# A nanobody against a cupin barrel protein

The target is a Cupin 2 conserved barrel domain-containing protein from the Terrabacteria group.

Target sequence: MIAEQFFMSAATQKVIEPVIKDENLHYMHMVLPQGEGLPVHRTNATVYMTVVSGILTLQLADETPIRVETKTVLKIPFDVKMDARNEGSEILELFVVKAPAPKA

Starting nanobody, numbered sequentially: EVQLVESGGGLVQTGDSLRLSCAASGSVSSDDTMAWFRQAPGKQRELVARVFSYGKPQYADFAKVRFTISRDTAKQTVYLQMSSLRPEDTAVYYCAVEGYIGDYWGQGTQVTVSS

Folding the sequences together gives this model.
């Protein structure tokens, strides 16, 4: 079959799962319950982050944190300090793509 | 810093079983996915199996029937039970922690399956 299919978990607990990891990109699925988040870090690639459901609280570098709602895609440059978390009351679901793929 | 140490590799015969273990030391997040990859000589590294933080496994098609991945979160250890081994399973098997920030890899353990 020409199309290769990849499946994502339907979990409601915290999940940070790879969906596709190849030479072109890394495609991640994330489920972040209330109060959960990613470790604070600097981006190692250009990041395309989609808020699928819930509300993302995002702080980049020294900027004031912003709240990002569903159906929003963020493009975040390489080498930016990021703090991404769920301060809302609903489960936060994200698709996160790094392209070009970061080198190991 | 995370360090991954694989063990359990070796020389076995076709049809044998083998259990690989990988212990992680350092600050491994309980949210991270743990995985096994393999690389045969002259081939690209390929996924064998991964296990998500909540225990759900995912397998490559070639591994789905013959291999079982499991993890012990308390020991920060992931296992690969391999059965009905074939010569084509000969490879260096690498343990990995797949995190959002980046991946950590072990040094690899050699599995050689003789006919």
């Amino acid at each position: 079959m020409i199309a290769e299919q990849f499946f994502m978990s339907a979990a409601t607990q915290k999940v940070i799962e790879p969906v596709i990891k190849d030479e072109n990109l890394h495609y991640m699925h994330m489920v972040l319950p209330q109060g959960e988040g990613l470790p604070v870090h600097r981006t190692n690639a250009t990041v395309y982050m989609t808020v699928v459901s819930g509300i993302l609280t995002l702080q980049l570098a020294d900027e004031t944190p912003i709240r990002v709602e569903t159906k929003t895609v963020l493009k975040i440059p390489f080498d930016v300090k990021m703090d991404a978390r769920n301060e809302g009351s609903e489960i936060l679901e994200l698709f996160v793509v790094k392209a070009p793929a970061p080198k190991a | 810093e995370v360090q991954l140490v694989e063990s359990g590799g070796g020389l076995v015969q076709t049809g044998d079983s083998l259990r690989l273990s990988c212990a992680a030391s350092g600050s491994v997040s309980s949210d991270d996915t743990m995985a096994w990859f393999r690389q045969a000589p002259g081939k690209q590294r390929e996924l064998v199996a991964r296990v998500f933080s909540y225990g759900k496994p995912q397998y490559a098609d070639f591994a789905k029937v013959r291999f079982t991945i499991s993890r012990d979160t308390a020991k920060q250890t992931v296992y690969l039970q391999m059965s009905s081994l074939r010569p084509e399973d000969t490879a260096v098997y690498y343990c990995a922690v797949e995190g959002y920030i980046g991946d950590y890899w072990g040094q690899g353990t050699q599995v050689t399956v003789s006919s």

All structures and binding effects described here are computed predictions; none is a laboratory measurement.

## CDR1 and CDR2 at the target's N-terminal segment

The first mutant puts Ser30Gly, Gly55Asn and Lys56Arg into a binder with no reliable pose, and so no assignable contacts. Checked in silico, it looks like an upgrade and becomes the parent, the design carried forward until another beats it. Binder Arg56 rests against target Phe6, while Gly30 and Asn55 make no lasting contact. That packing may help settle the binder, though no mutation is tested alone.

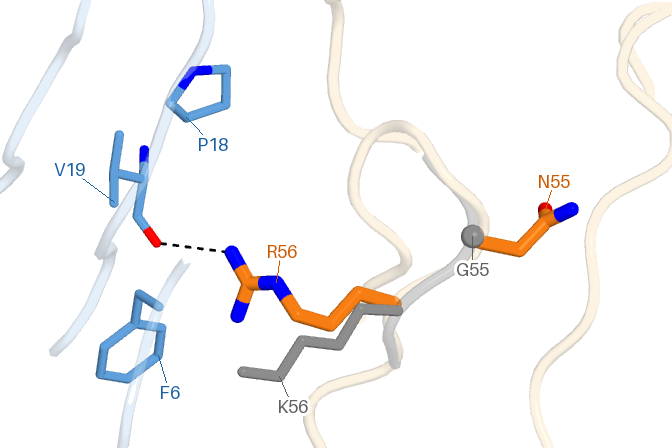
Lys56Arg and Gly55Asn near target Phe6, Pro18 and Val19 (blue), with old side chains gray, new ones orange and the old binder overlaid on the new pose. The close-ups each come from a single predicted structure, whose polar contacts are dashed; the text goes by what most predictions agree on, which may be fewer bonds.

Asp31Leu and Arg56Ile replace an aspartate hydrogen-bonded to the backbone of target Ile16 and the arginine on target Phe6. With these mutations, predicted affinity falls sharply. No dependable pose remains, perhaps because the shorter, branched isoleucine cannot lie against an aromatic ring as arginine does.

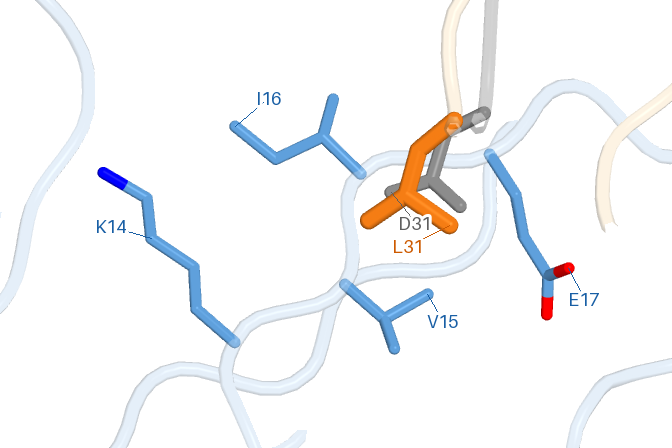
Asp31Leu beside target Lys14 through Glu17.

Asp31Thr changes the same aspartate, and Ser53Thr a serine that grazes target Glu17. The pair leaves a much stronger predicted binder, the new parent. The pose shifts: Thr31 meets target Lys14, and Thr53 has no steady partner. Binder Thr33 and Phe52 gain contacts with target Pro18 and Glu17 respectively, and the backbone of binder Tyr54 bonds to target Ser9. The benefit probably comes from this reseating.

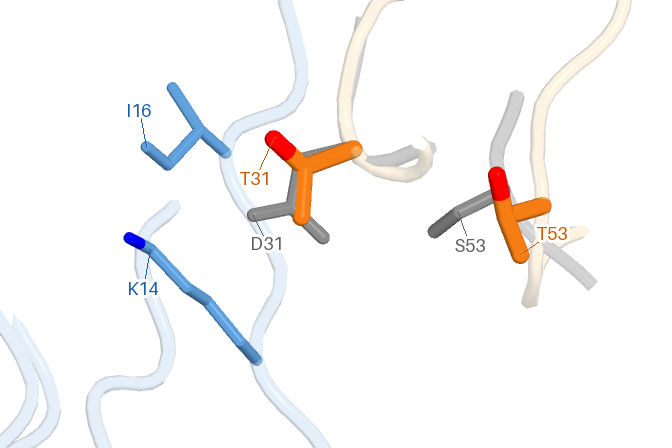
Asp31Thr and Ser53Thr near target Lys14 and Ile16, with the old binder overlaid on the new pose.

## CDR3 at the barrel, with its neighboring loops

Tyr54Pro, Glu98Asp and Tyr100Lys come together. Tyr54 covers target Ala11, Gln13 and Val15; Glu98 forms a salt bridge with target Lys21; Tyr100 lies among target Met28, Met30, Leu38, His41, Val96 and Lys98. In silico, this looks like a severe downgrade, with no credible pose. Proline restricts the backbone, aspartate shortens the acid's reach and lysine brings charge into a largely nonpolar pocket; any could contribute.

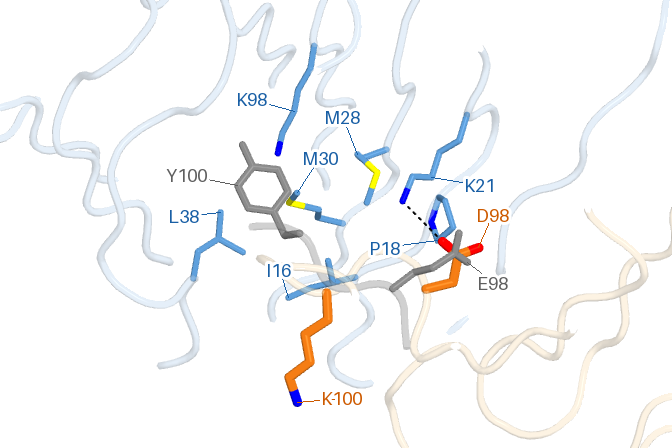
Tyr100Lys and Glu98Asp with target Lys21, Met28, Met30, Leu38 and Lys98.

Arg50Ile removes a positive charge near target Lys21, Arg56Ser alters the residue now on target Phe7, and Tyr100Val shortens the pocket residue. Affinity is expected to drop steeply. The binder cannot be placed reliably, suggesting that lost packing outweighs any relief of charge repulsion.

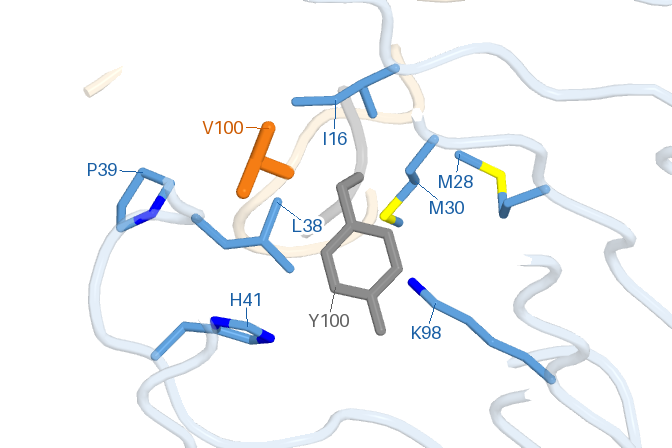
Tyr100Val among target Met28, Met30, Leu38, His41 and Lys98.

Thr31Leu, Tyr100Asn and Ile101Tyr change the contact with target Lys14, the pocket residue, and an isoleucine that touches target Pro39 and His41 and bonds through its backbone to target Asn44. They leave a weaker predicted binder. Leu31 has no stable contact, Tyr101 keeps only target His41, and Asn100 hydrogen-bonds to target Lys98. Polar bonding seems an incomplete substitute for filling the pocket.

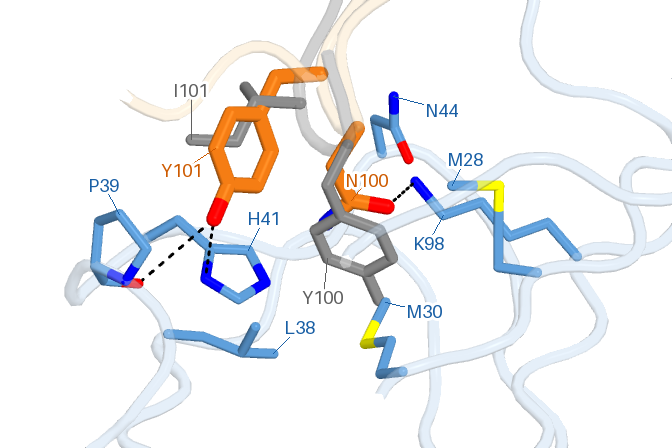
Tyr100Asn and Ile101Tyr with target Met30, Pro39, His41, Asn44 and Lys98.

Thr31Ser, Phe52Trp and Glu98Arg alter, respectively, the contact with target Lys14, the ring on target Glu17 and Pro18, and the bridge to target Lys21. Computation indicates a large downgrade and yields no clear pose. Arginine would likely repel the lysine, and tryptophan may be too bulky.

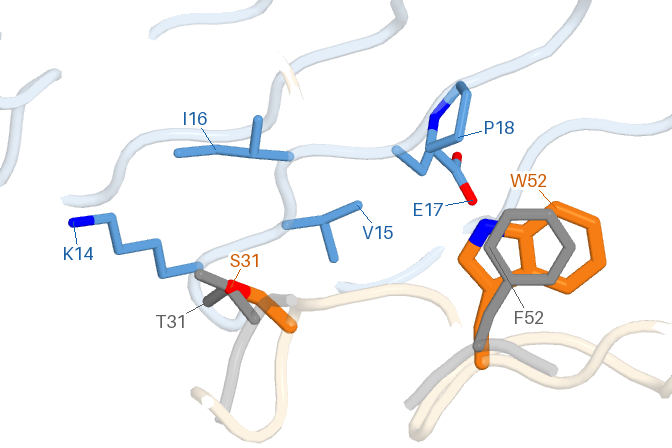
Phe52Trp and Thr31Ser along target Lys14 through Pro18.

Arg56Tyr, Tyr100Phe and Ile101Tyr change the residues on target Phe7, in the pocket, and against target Pro39 and His41. Modelled affinity decreases greatly, and the pose becomes uncertain. The missing hydroxyl at binder position 100 cannot be singled out: the Asn100 mutant also carries Tyr101 yet keeps a pose, which casts suspicion on losing Arg56.

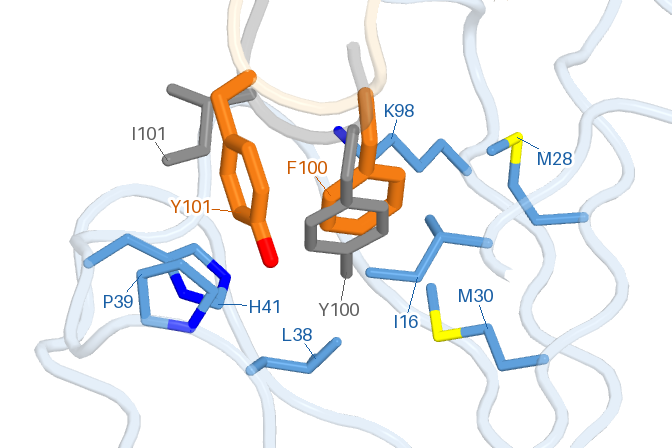
Tyr100Phe and Ile101Tyr with target Met28, Met30, Leu38, Pro39 and His41.

Phe52Asp and Gln58Phe accompany Ile101Tyr, replacing the ring on target Glu17 and Pro18, a hydrogen bond donor to the backbone of target Val19, and the isoleucine on target His41. They leave a far weaker binder in prediction, without a trustworthy pose. An acid facing target Glu17 is one plausible cause.

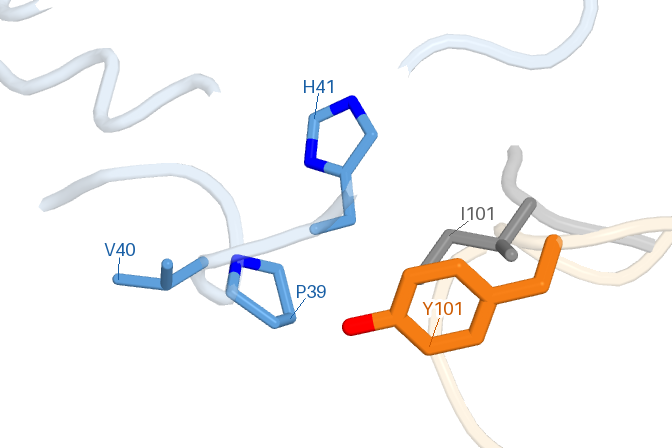
Ile101Tyr beside target Pro39, Val40 and His41.

## Around target Lys14, Pro18 and Lys21

Ser29Asp and Gly102Glu change residues with no regular partner, while Thr33Ser trims one on target Pro18. Checked computationally, this looks like an upgrade, and all three pass into the parent. Asp29 forms a salt bridge with target Lys14, though near the like charge of target Glu36. Ser33 keeps its contact and Glu102 finds none. Binder Gly30 and Asp32 now make backbone-to-backbone hydrogen bonds with target Ile16, so better anchoring of CDR1 may explain the gain.

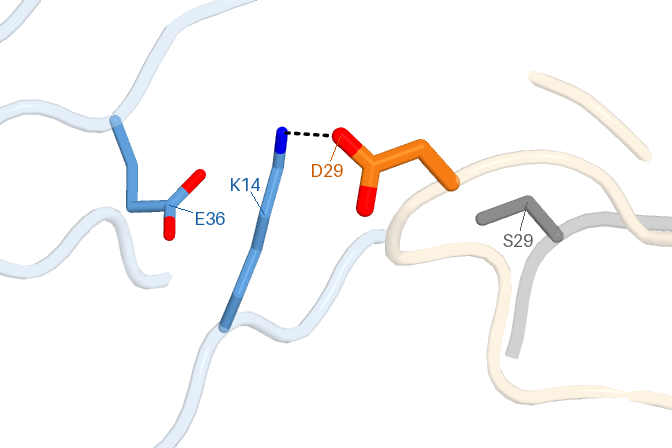
Ser29Asp with target Lys14 and Glu36.

Tyr54Leu replaces the ring across target Ala11, Gln13 and Val15, and Asp103Ser a second acid paired with target Lys21. Affinity is predicted to decrease markedly. Leu54 reaches only target Gln13, Ser103 merely brushes the lysine, and binder Asp29 loses its bridge. Reduced coverage and lost charge pairing probably both matter.

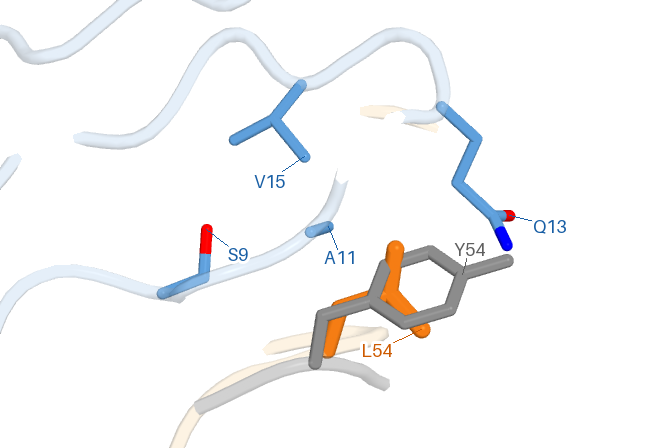
Tyr54Leu with target Ser9, Ala11, Gln13 and Val15.

Gly30Ser alters a backbone partner of target Ile16, and Phe52Tyr the ring on target Glu17 and Pro18. They leave an about equally good predicted binder, so the parent stays. Tyr52 keeps the packing and bonds to the backbone of target Pro18, while Thr31 gains target Lys14 and Ile16. These gains may offset losing the binder's Gly30 bond and Asp29 bridge.

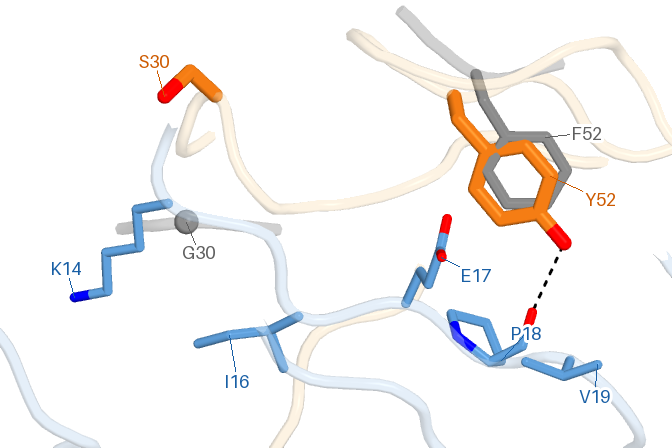
Phe52Tyr and Gly30Ser with target Lys14, Ile16, Glu17 and Pro18.

Tyr54Gln, Gln58Val and Glu98Asp change the ring over target Val15, the bond to target Val19 and a bridge to target Lys21. In silico, the mutant looks like a major downgrade. In a shifted pose, Asp98 retains the bridge, but Gln54 touches only target Ser9 and Val58 disengages. Those two changes and a loosened CDR1 are the likelier causes.

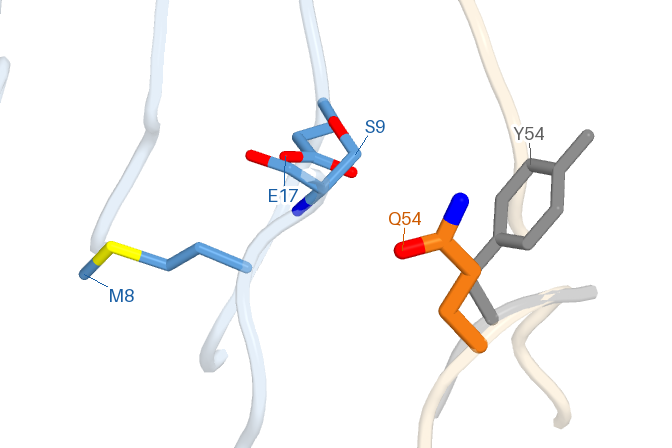
Tyr54Gln near target Met8, Ser9 and Glu17, with the old binder overlaid on the new pose.

## The loop tips at target Val15 and His41

Tyr54Phe removes that ring's hydroxyl, and Ile101Arg replaces the residue contacting target His41 and Asn44. Given both, affinity is expected to decrease. Phe54 preserves the ring's packing, and Arg101 keeps both partners while adding a bond to the backbone of target Arg42. Binder Tyr100 loses target Met28, but otherwise the contacts do little to explain the decline.

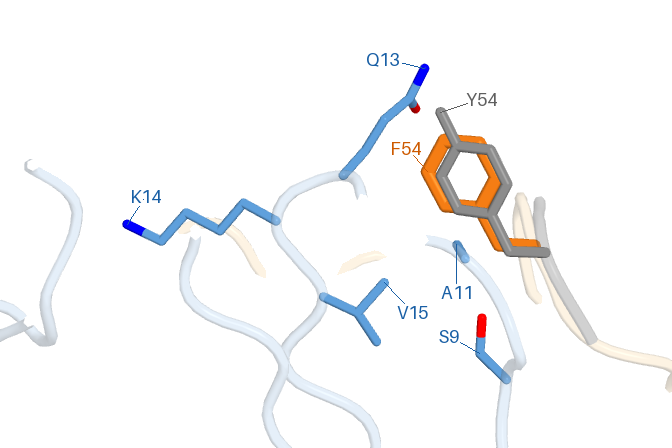
Tyr54Phe with target Ser9, Ala11, Gln13 and Val15.

Gly30Asn, Ile101Leu and Asp103Ser alter residues bonded to target Ile16, Asn44 and Lys21, respectively. They leave a much weaker modelled binder. The pose moves and all three bonds disappear, along with binder Asp29's bridge, although Leu101 sits against target Pro39 and His41. The accumulated polar losses probably outweigh the new contacts.

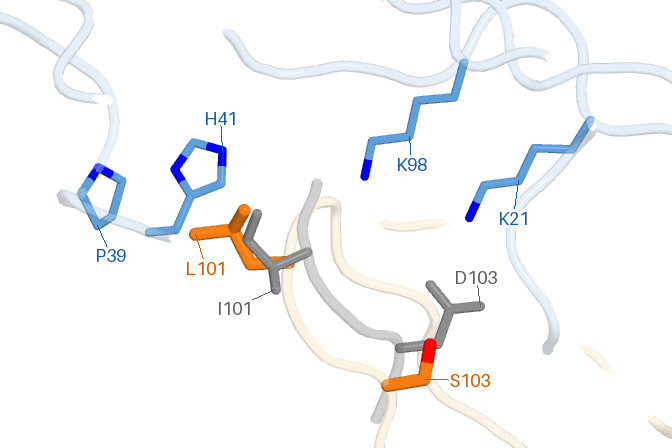
Ile101Leu and Asp103Ser with target Lys21, Pro39, His41 and Lys98.

Ser33Leu and Phe52Tyr change two residues on target Pro18, while Asn55Ile replaces an amide bonded to target Glu17 and the backbone of target Phe7. The calculation points to a large downgrade. Ile55 lies along target Phe7 to Ser9 without either bond. Leu33 still touches the proline, but Tyr52 trades its packing for a bond to the proline's backbone. Since Tyr52 is tolerated earlier, the lost amide or crowding by leucine seems more likely responsible.

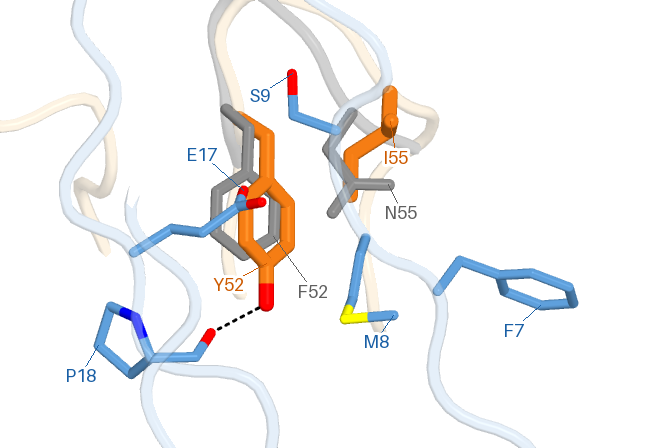
Asn55Ile and Phe52Tyr with target Phe7, Met8, Ser9, Glu17 and Pro18.

Asp29Ser and Tyr54Gly replace the acid paired with target Lys14 and the ring on target Ala11, Gln13 and Val15. With this pair, predicted affinity falls heavily. Ser29 has no lasting contact, Gly54 offers only a backbone bond to target Ser9, and Gly30 releases target Ile16. Because the Lys14 bridge is lost without net cost in an earlier mutant, the missing ring probably matters more.

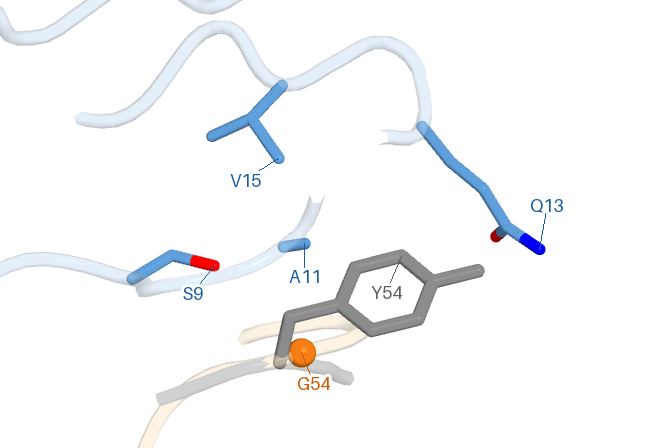
Tyr54Gly with target Ser9, Ala11, Gln13 and Val15.

## The whole interface

The best design carries Ser29Asp, Ser30Gly, Asp31Thr, Thr33Ser, Ser53Thr, Gly55Asn, Lys56Arg and Gly102Glu. It is predicted to bind far better than the start, with moderate confidence in its modelled interface.

Final sequence: EVQLVESGGGLVQTGDSLRLSCAASGSVDGTDSMAWFRQAPGKQRELVARVFTYNRPQYADFAKVRFTISRDTAKQTVYLQMSSLRPEDTAVYYCAVEGYIEDYWGQGTQVTVSS

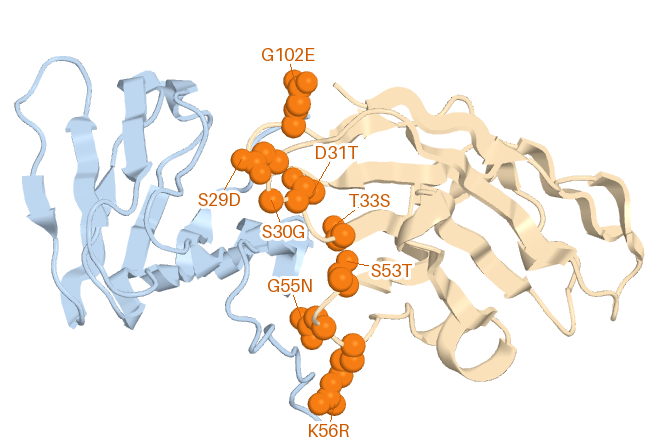
The final complex, with the target pale blue, the binder pale orange and side chains that differ from the start as orange spheres.

The predictions favor two tyrosines on the binder: Tyr100 in the pocket around target Met28, Met30 and Leu38, and Tyr54 across target Ala11, Gln13 and Val15. They also favor acids at binder positions 98 and 103 for target Lys21, Ile101 against target His41, and phenylalanine or possibly tyrosine at 52 beside target Pro18. Arg56 suits target Phe7, while the binder's amides Asn55 and Gln58 hydrogen-bond to target backbone. In CDR1, threonine at 31 and a small residue at 33 fare best; the binder's Asp29 bridge and Gly30 backbone bond appear useful but replaceable.

Because the mutations come in groups, each preference is an inference. Taken together, the predictions argue against shrinking either tyrosine, replacing Arg56, exchanging the amides for hydrophobic residues, or introducing side chains that face target Lys21 or Glu17 with a like charge.